# Designing a minibinder against an archaeal NUDIX domain

## The target and its site

The target is a NUDIX domain-containing protein from Archaea. Proteins of this family typically hydrolyze compounds built around a nucleoside diphosphate.

Target sequence: MVYNRAAVIIIDKDKVLLLHRIKKGKDYYVIPGGTIEEDEKPEEAAVREIKEETNFDIELGEVFCRVNDFMHNGIYFLAKKFSGELRLGGPELQRVNDNNQYHLEWVHKKDLQKLLLYPKEVKEKIMDYFSS

The site is mostly strand and loop surface, and it has three kinds of ground. The first is strongly basic: Arg5, Arg21, Lys23, Lys24 and Lys26, with Arg95 and Lys120 further out. The second is greasy and aromatic: Phe70 and Met71 in one loop, Leu116, Tyr118 and Pro119 in another, and Tyr28 and Val30 on a strand. The third is a small acidic patch at Glu37 and Glu38, beside Thr35.

The binder is a minibinder of 94 residues with three helices and a loop at its C-terminal end.

Starting binder sequence: GLTEEEKKRFLKEIDDFEKELRTVEKLVKANPKLSEKEKRKIIRRTKINLRKAKKLKEMIRAGKLKTPQEAIDHLIMGLINQDDQKLPPEIYKV

Co-folded model of the target and the binder:
């Protein structure tokens, strides 16, 4: 199976770093990450995308989850370490307006159940992680 | 399953998204400031997203989705939340 998206679960104590999107009338959360480029390994894409989107330097840990369906083929890594000053970045900042919003949020484990967070399989695994 | 009215609304939303994708493809192909590598990346992703849109429409028409929420989940995860591959801002200006 070929993955087209790589993303990173970044946890600080009881909180996980999420992207909050308002786009095309939908209000939802996703895991920070992006498209794996041609000739790029998933690990390389994960590190590159996190640096671009969050300004964090990360050390990748294990694969946290793999999601494979006809609409999405994504590989999700757990960050072993992260450092740097959190700063929203990337070209999406230039397109932010009332109908297209893009925010980084540290979300407490207690609030995860309430959120529309995609992929739903990854949301469930994050909640399981905080419960173990 | 979906009602006929729900199917019509989802199909329309997907059709509108397909139109947007075709507009991006046209603008990218015509843009002299993009490198050939940048053009290939954007066009490749656009073709993938058009195939996903077609597949989702087929599932809706075939009655394969159990609830409207399932359709919304696929729409968000598969189509709306696609990374735009850092498209130049001028592509999005009106």
């Amino acid at each position: 199976m070929v993955y087209n998206r790589a993303a990173v679960i970044i946890i600080d104590k009881d909180k996980v770093l999420l992207l909050h999107r308002i786009k095309k009338g939908k209000d939802y959360y996703v895991i920070p990450g992006g498209t794996i480029e041609e000739d790029e390994k998933p690990e390389e894409a994960a590190v590159r995308e996190i640096k671009e989107e969050t300004n964090f330097d990360i050390e990748l840990g294990e694969v946290f989850c793999r999601v494979n369906d006809f609409m999405h083929n994504g590989i999700y890594f757990l960050a072993k370490k992260f450092s740097g000053e959190l700063r929203l970045g990337g070209p999406e900042l230039q397109r932010v307006n009332d109908n297209n919003q893009y925010h980084l949020e540290w979300v407490h484990k207690k609030d995860l159940q309430k959120l529309l967070l995609y992929p739903k399989e990854v949301k469930e695994k994050i909640m399981d992680y905080f419960s173990s | 399953g979906l009602t006929e009215e729900e199917k019509k609304r989802f199909l329309k939303e997907i059709d509108d998204f397909e139109k947007e994708l075709r507009t991006v493809e046209k603008l990218v192909k015509a843009n002299p400031k993009l490198s050939e590598k940048e053009k290939r990346k954007i066009i490749r992703r656009t073709k993938i997203n058009l195939r996903k849109a077609k597949k989702l429409k087929e599932m809706i028409r075939a009655g394969k989705l159990k609830t409207p929420q399932e359709a919304i989940d696929h729409l968000i995860m598969g189509l709306i939340n696609q990374d735009d591959q850092k498209l130049p801002p001028e592509i999005y200006k009106v």

In the starting model, helix 1 offers acids to the target's lysines, helix 2 reaches Phe70, Met71 and Glu37, and helix 3 runs across the middle of the site. Every structure and every outcome below is a computer prediction, not a laboratory measurement, so whether any of these designs really binds is unknown.

Each step changes the best design so far, called the baseline. The reader may like to guess each outcome from the mutation alone.

## The steps

Step 1. The mutation is Lys86Arg, in the loop just after helix 3. It is expected to bind about as well as the starting design, which remains the baseline. Lys86 sits near target Arg48, a like charge, and has no favorable partner. Arg86 forms salt bridges with target Glu37 and Glu49 but still lies close to Arg48, and that remaining repulsion may offset the gain.

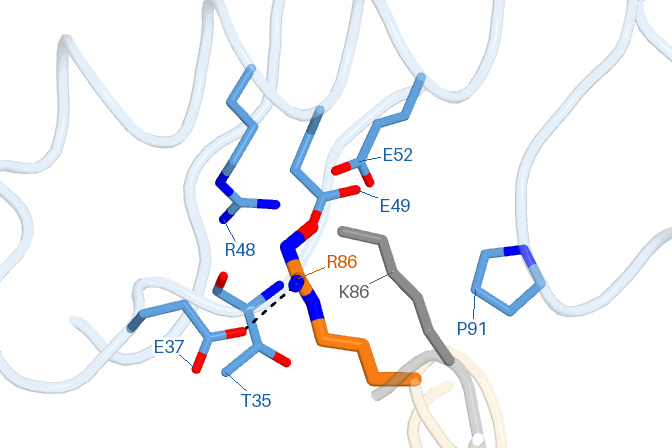
Lys86Arg in close-up, with the old side chain gray, the new one orange, and target residues Thr35, Glu37, Arg48, Glu49, Glu52 and Pro91 blue. Here and below, any dashes link polar atoms that lie close in one sampled model; only those that persist from model to model count as bonds in the text.

Step 2. The mutation is Asn81Gln, in the middle of helix 3. The new design is far more likely to bind, by the model, and becomes the baseline. Asn81 hydrogen-bonds to target Tyr28 and packs against Tyr28 and Val30. Gln81 gives all that up for a slight touch on Met71, but the whole binder shifts: Leu75 now packs on Lys26, Leu79 on Lys24 and Ile80 on Tyr28. The gain probably belongs to the new pose rather than to Gln81's own contact.

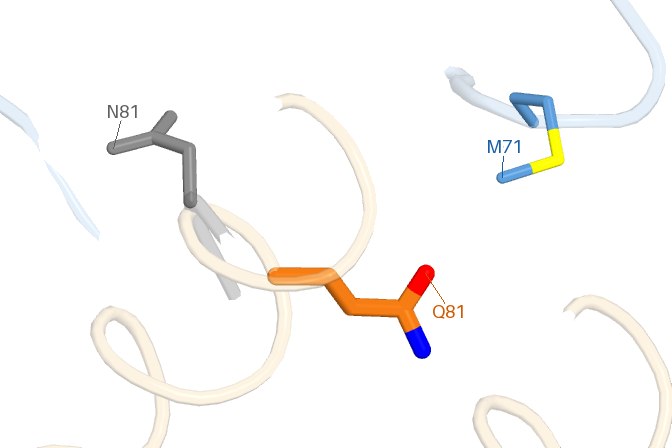
Asn81Gln near target Met71, with the old binder laid onto the new pose.

Step 3. The mutation is Glu13Lys, on helix 1. The model expects a weaker binder, and the baseline stays. Glu13 forms a salt bridge with target Lys26, whereas Lys13 has no lasting contact with the target. Nearby, Glu20 trades target Lys24 for Lys23, and His74 stops packing on Met71. A positive side chain facing a basic patch is the likely problem.

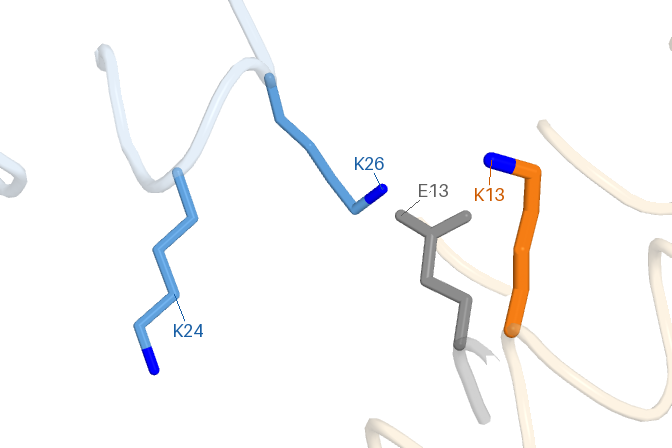
Glu13Lys in close-up, with target residues Lys24 and Lys26.

Step 4. Two mutations come together: Gly78Leu on helix 3 and Pro88Asp in the loop after it. The pair is expected to be a stronger binder and is carried forward as the baseline. Gly78 only grazes target Met71, while Leu78 packs against it, and neighboring Met77 now does so too. Neither Pro88 nor Asp88 holds a steady contact in these models. Greasy contact with Met71 is a plausible source of the gain, but the two mutations are not separated.

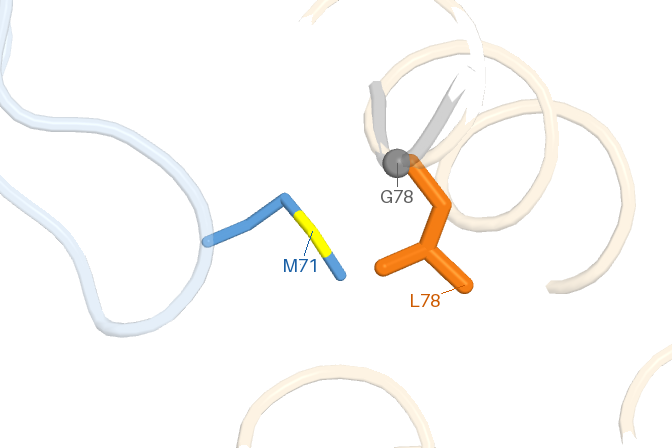
Gly78Leu in close-up, with target residue Met71.

Step 5. The mutation is Ile91Asn, in the C-terminal loop. By the model this version is more likely to bind, and it becomes the baseline. Ile91 has no steady partner on the target, whereas Asn91 hydrogen-bonds to Arg95. Gln82 also gains a hydrogen bond to Lys23, though Arg44 loses its salt bridge with Glu38. A polar side chain probably suits the surroundings of Arg95 better than a greasy one.

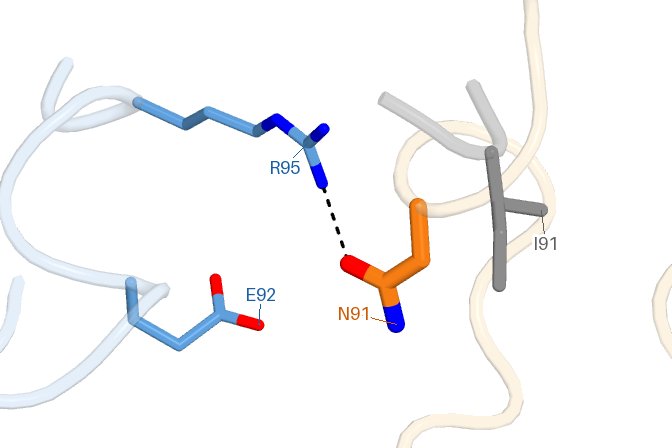
Ile91Asn in close-up, with target residues Glu92 and Arg95.

Step 6. The mutation is Gln81Glu, at the helix 3 position already changed once. No real difference is predicted, so the baseline stays. In the baseline, the Gln81 side chain hydrogen-bonds to the backbone of target Met71. Glu81 turns to Asn4 and His72 instead, and these new hydrogen bonds may simply replace the old one.

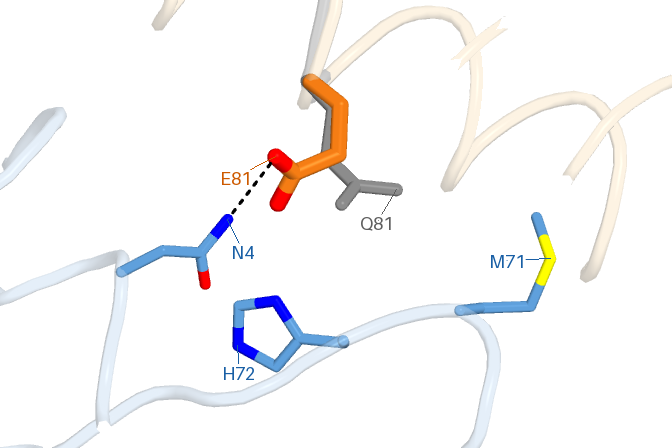
Gln81Glu in close-up, with target residues Asn4, Met71 and His72.

Step 7. The mutation is Gln69Glu, near the start of helix 3. The design is expected to bind about as well as before, and the baseline is kept. Gln69 has only a marginal touch on target Leu116 and Tyr118, and Glu69 has no steady contact at all. With so little at stake here, a flat result is unsurprising.

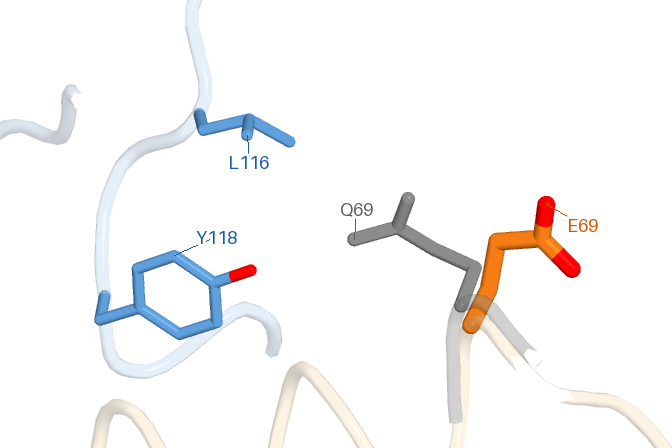
Gln69Glu in close-up, with target residues Leu116 and Tyr118.

Step 8. The mutation is Asp88Glu, in the loop after helix 3. The model sees the two as equals, and Asp88 stays in the baseline. In the current model Asp88 forms a salt bridge with target Lys23, and Glu88 forms the same one. The charge is unchanged and only the length differs, which likely explains the tie.

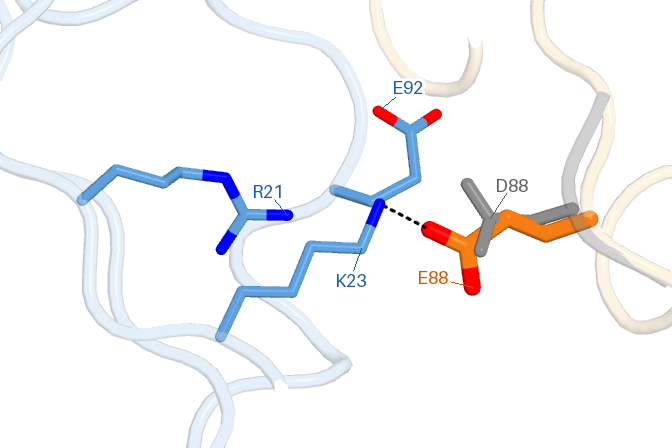
Asp88Glu in close-up, with target residues Arg21, Lys23 and Glu92.

Step 9. The mutation is Met59Phe, toward the end of helix 2. Predicted binding hardly moves, and the baseline is unchanged. Met59 packs on target Phe70, and so does Phe59; Arg44 also regains its salt bridge with Glu38. Both side chains are large and greasy, so either seems able to cover Phe70.

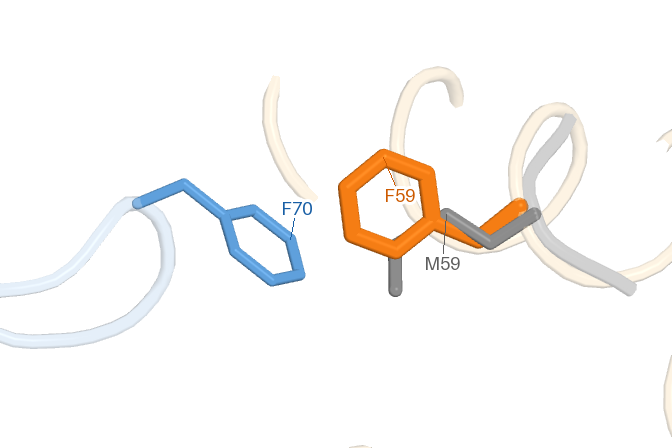
Met59Phe in close-up, with target residue Phe70.

Step 10. Two mutations are made at once: Glu13Asn on helix 1 and Asp84Val near the end of helix 3. The result is expected to be a far weaker binder, and the baseline stays. Asn13 loses the salt bridge with Lys26. Asp84 has a salt bridge with target Arg5, packs on Arg5 and Gly34, and hydrogen-bonds through its backbone to Thr35; Val84 only packs on Lys23. The pose shifts, and contacts to Lys120, Phe70 and Lys26 from elsewhere on helix 3 disappear. Losing two acids on a basic surface may be the cause, but the models cannot divide the blame.

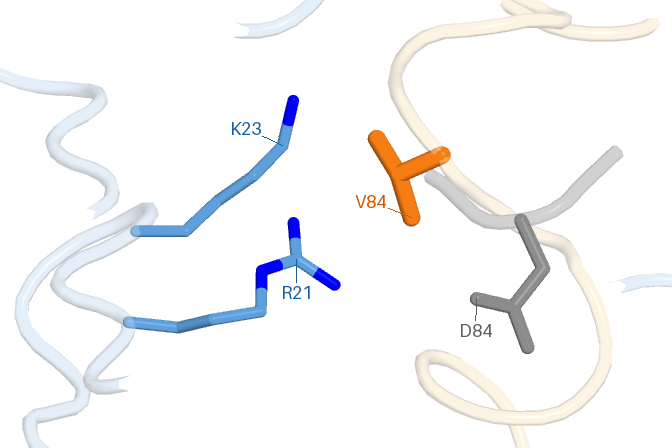
Asp84Val near target residues Arg21 and Lys23, with the old binder laid onto the new pose.

Step 11. Again there are two mutations, Leu79Val and Asp84Leu, both on helix 3. This design is far less likely to bind, by the model, and is not carried forward. Val79 still packs on target Lys23 and Lys24, as Leu79 does. Leu84 keeps the packing on Arg5 and the backbone hydrogen bond to Thr35, but not the salt bridge with Arg5. That lost charge pairing is the clearest change, though the pair was not tested apart.

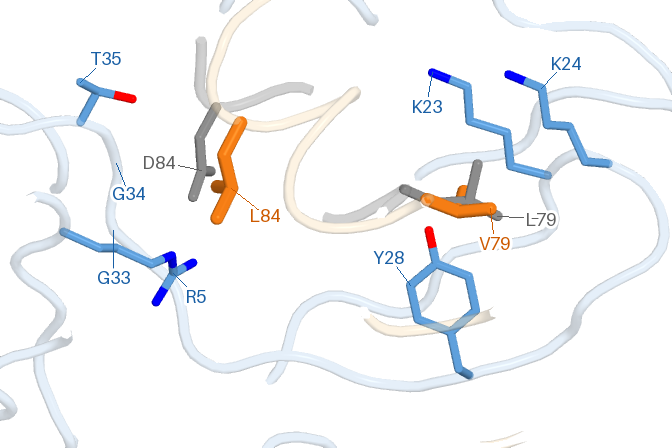
Leu79Val and Asp84Leu in close-up, with target residues Arg5, Lys23, Lys24, Tyr28, Gly33, Gly34 and Thr35.

Step 12. The mutation is Gln81Leu, on helix 3. It comes out level with the baseline, which stays as it was. Gln81's hydrogen bond to the backbone of Met71 gives way to packing on Met71, while Asp84 no longer packs on Arg5. Greasy contact may stand in for the polar one here.

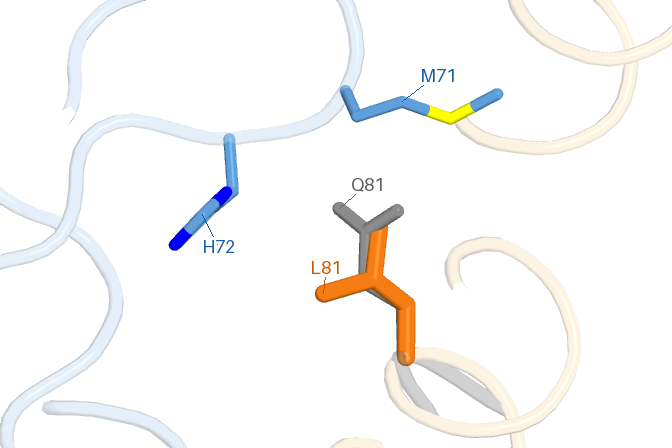
Gln81Leu in close-up, with target residues Met71 and His72.

Step 13. The mutations are Asp73Trp, in the first part of helix 3, and Glu90Gln, in the C-terminal loop. Together they are expected to give a weaker binder, so the baseline stays. Asp73 hydrogen-bonds to target Tyr118 and forms a salt bridge with Lys120. Trp73 packs broadly, on Leu116, Leu117, Tyr118 and Lys120, but has no charge to offer Lys120, which may matter more. Gln90 packs on Arg95 just as Glu90 does.

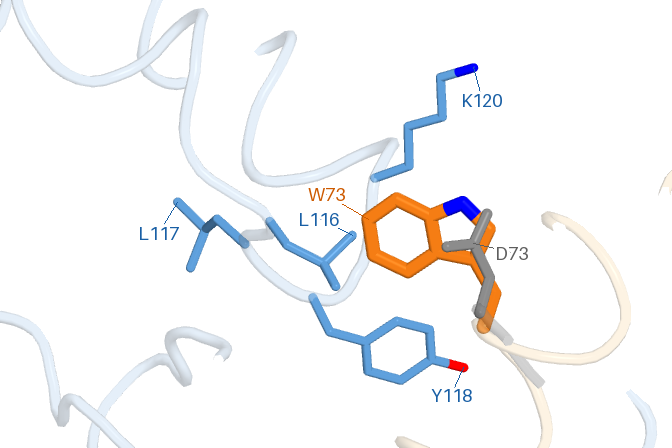
Asp73Trp in close-up, with target residues Leu116, Leu117, Tyr118 and Lys120.

Step 14. The mutation is Lys41Ala, on helix 2. Predicted binding is about the same, and the baseline keeps Lys41. Its salt bridge with target Glu37 vanishes, since Ala41 has no steady contact. The binder's Arg45 can also pair with Glu37, which may be why the loss costs little.

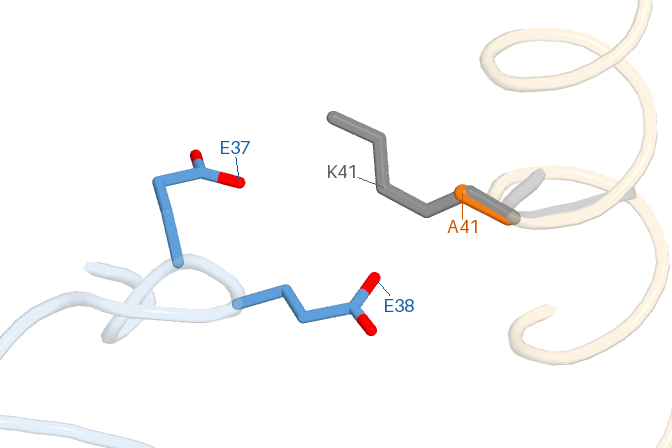
Lys41Ala in close-up, with target residues Glu37 and Glu38.

Step 15. The mutation is Glu90Lys, in the C-terminal loop. Despite the reversed charge, no clear change is expected, and the baseline stands. Both Glu90 and Lys90 pack on target Arg95. The contact probably depends little on charge.

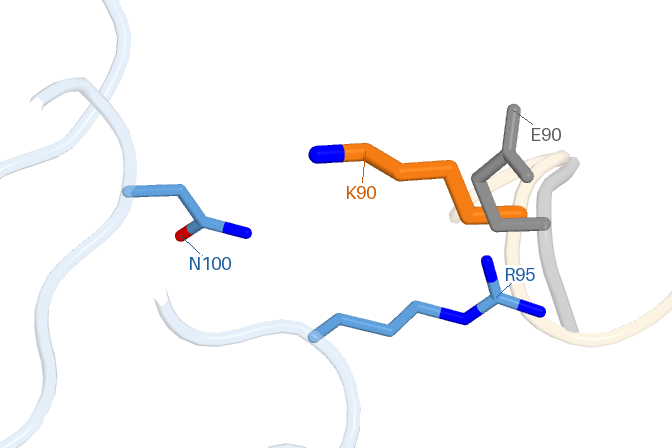
Glu90Lys in close-up, with target residues Arg95 and Asn100.

Step 16. The mutation is Glu13Gln, on helix 1. The model rates it on a par with the baseline, which is retained. The salt bridge with target Lys26 becomes a hydrogen bond to the same residue. A neutral polar side chain seems to be enough here.

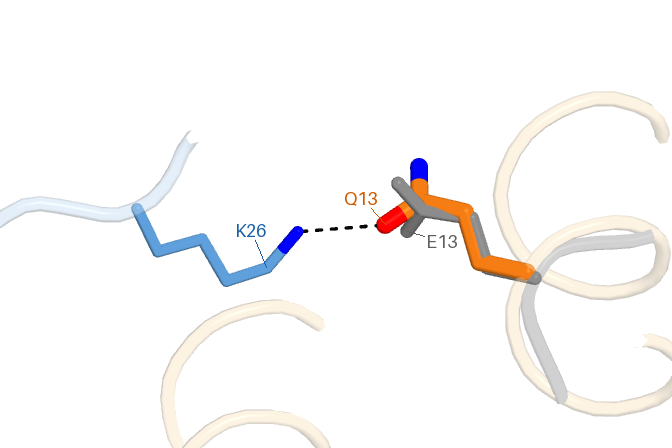
Glu13Gln in close-up, with target residue Lys26.

Step 17. The mutations are Glu20Gly on helix 1 and Gln69Tyr on helix 3. The pair is less likely to bind, by the model, and is left behind. Gly20 cannot make Glu20's salt bridge with target Lys24, and Tyr69 finds no steady contact. Met77 also stops packing on Tyr118, and Ile80 on Tyr28. The missing acid is one likely reason, but Tyr69 cannot be ruled out.

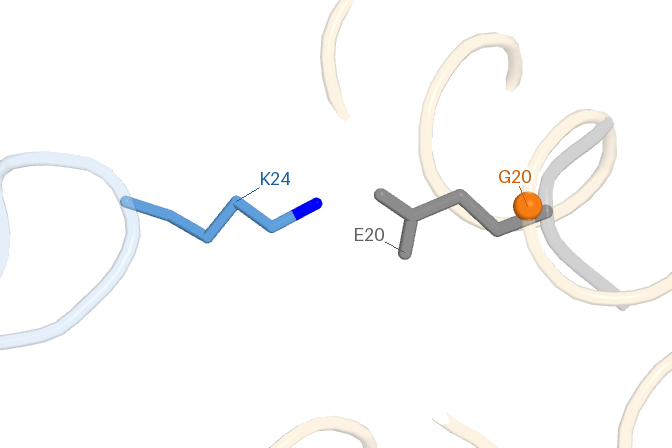
Glu20Gly in close-up, with target residue Lys24.

Step 18. The mutation is Gln85Leu, at the end of helix 3. It is expected to bind neither better nor worse to any clear degree, and the baseline stays. Gln85 just reaches target Thr35, while Leu85 packs on it, and Lys86 now packs on Pro91. The added contact is small, which may be why it does not show.

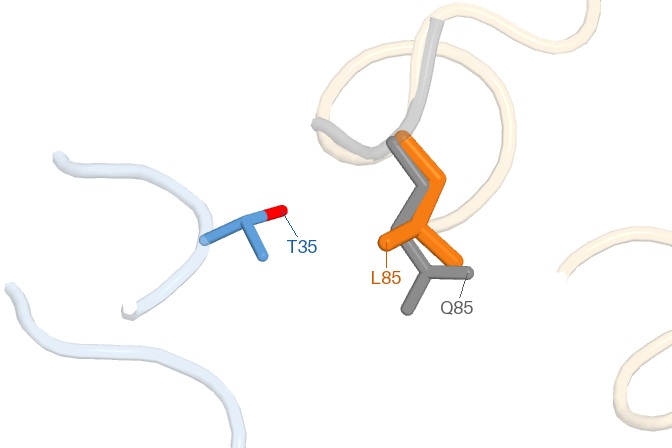
Gln85Leu in close-up, with target residue Thr35.

Step 19. The mutations are Glu13Gln on helix 1 and Glu90Ala in the C-terminal loop. Predicted binding stays level, and so the baseline is kept. Gln13 again hydrogen-bonds to target Lys26, and Ala90 still packs on Arg95. Both positions seem to tolerate losing their charge, even together.

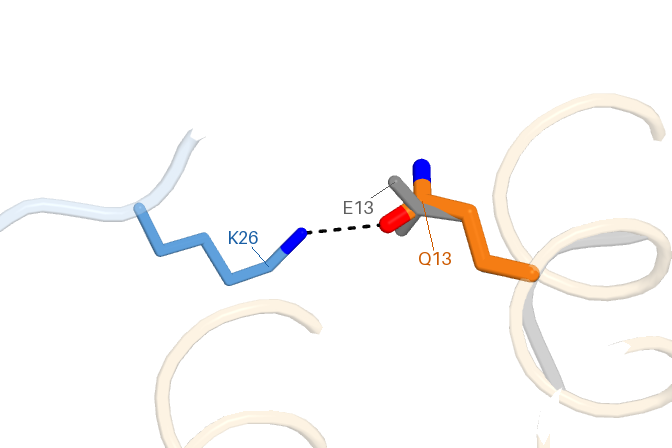
Glu13Gln, from the double mutant with Glu90Ala, in close-up with target residue Lys26.

## The best design

The best design is the baseline from step 5. It carries Asn81Gln, Gly78Leu, Pro88Asp and Ile91Asn, and is expected to be a far stronger binder than the starting design.

Final binder sequence: GLTEEEKKRFLKEIDDFEKELRTVEKLVKANPKLSEKEKRKIIRRTKINLRKAKKLKEMIRAGKLKTPQEAIDHLIMLLIQQDDQKLDPENYKV

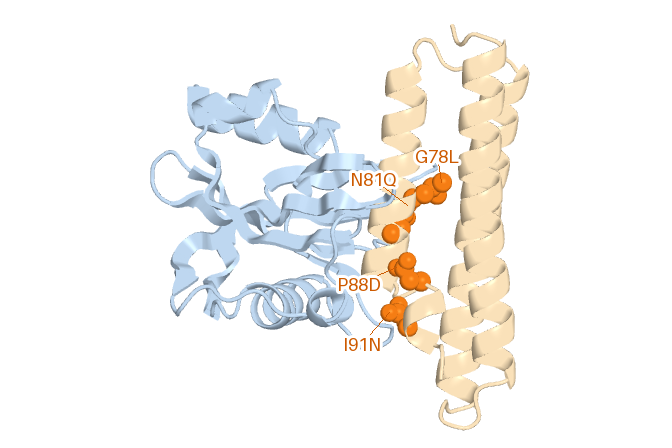
The whole final complex, target pale blue and binder pale orange, with the side chains that differ from the start shown as orange spheres.

## What this target wants from a binder

The predictions favor a helix 3 that lies across the middle of the site, with greasy side chains at 75, 76, 77, 78, 79 and 80 covering Met71, Tyr28, Tyr118 and the lysines' side chains. Leu78 came in with Asp88, so its own share of the gain is unproven. Position 81 accepts Gln, Glu or Leu once the pose has shifted. On helix 2, a large greasy residue at 59 suits Phe70, and Met and Phe serve equally.

Against the basic ground, the predictions favor acids. Asp84 stands out: both designs that replace it with a greasy residue fall far behind, though each carries a second mutation. Asp73, facing Lys120, and Glu20, facing Lys24, also look worth keeping, with the same caution. Position 88 takes either acid. Position 13 needs only a polar partner for Lys26, as Gln does as well as Glu, but Lys there is predicted to hurt. Near Arg95, Asn91 is favored over Ile, while position 90 is permissive.

Three things are best avoided, by these models: a positive charge at position 13, greasy replacements for the acid at 84, and trading the acid at 73 for aromatic bulk. A new contact is also no promise of a gain: Arg86 and Leu85 both add contacts to the target, and neither is predicted to improve binding.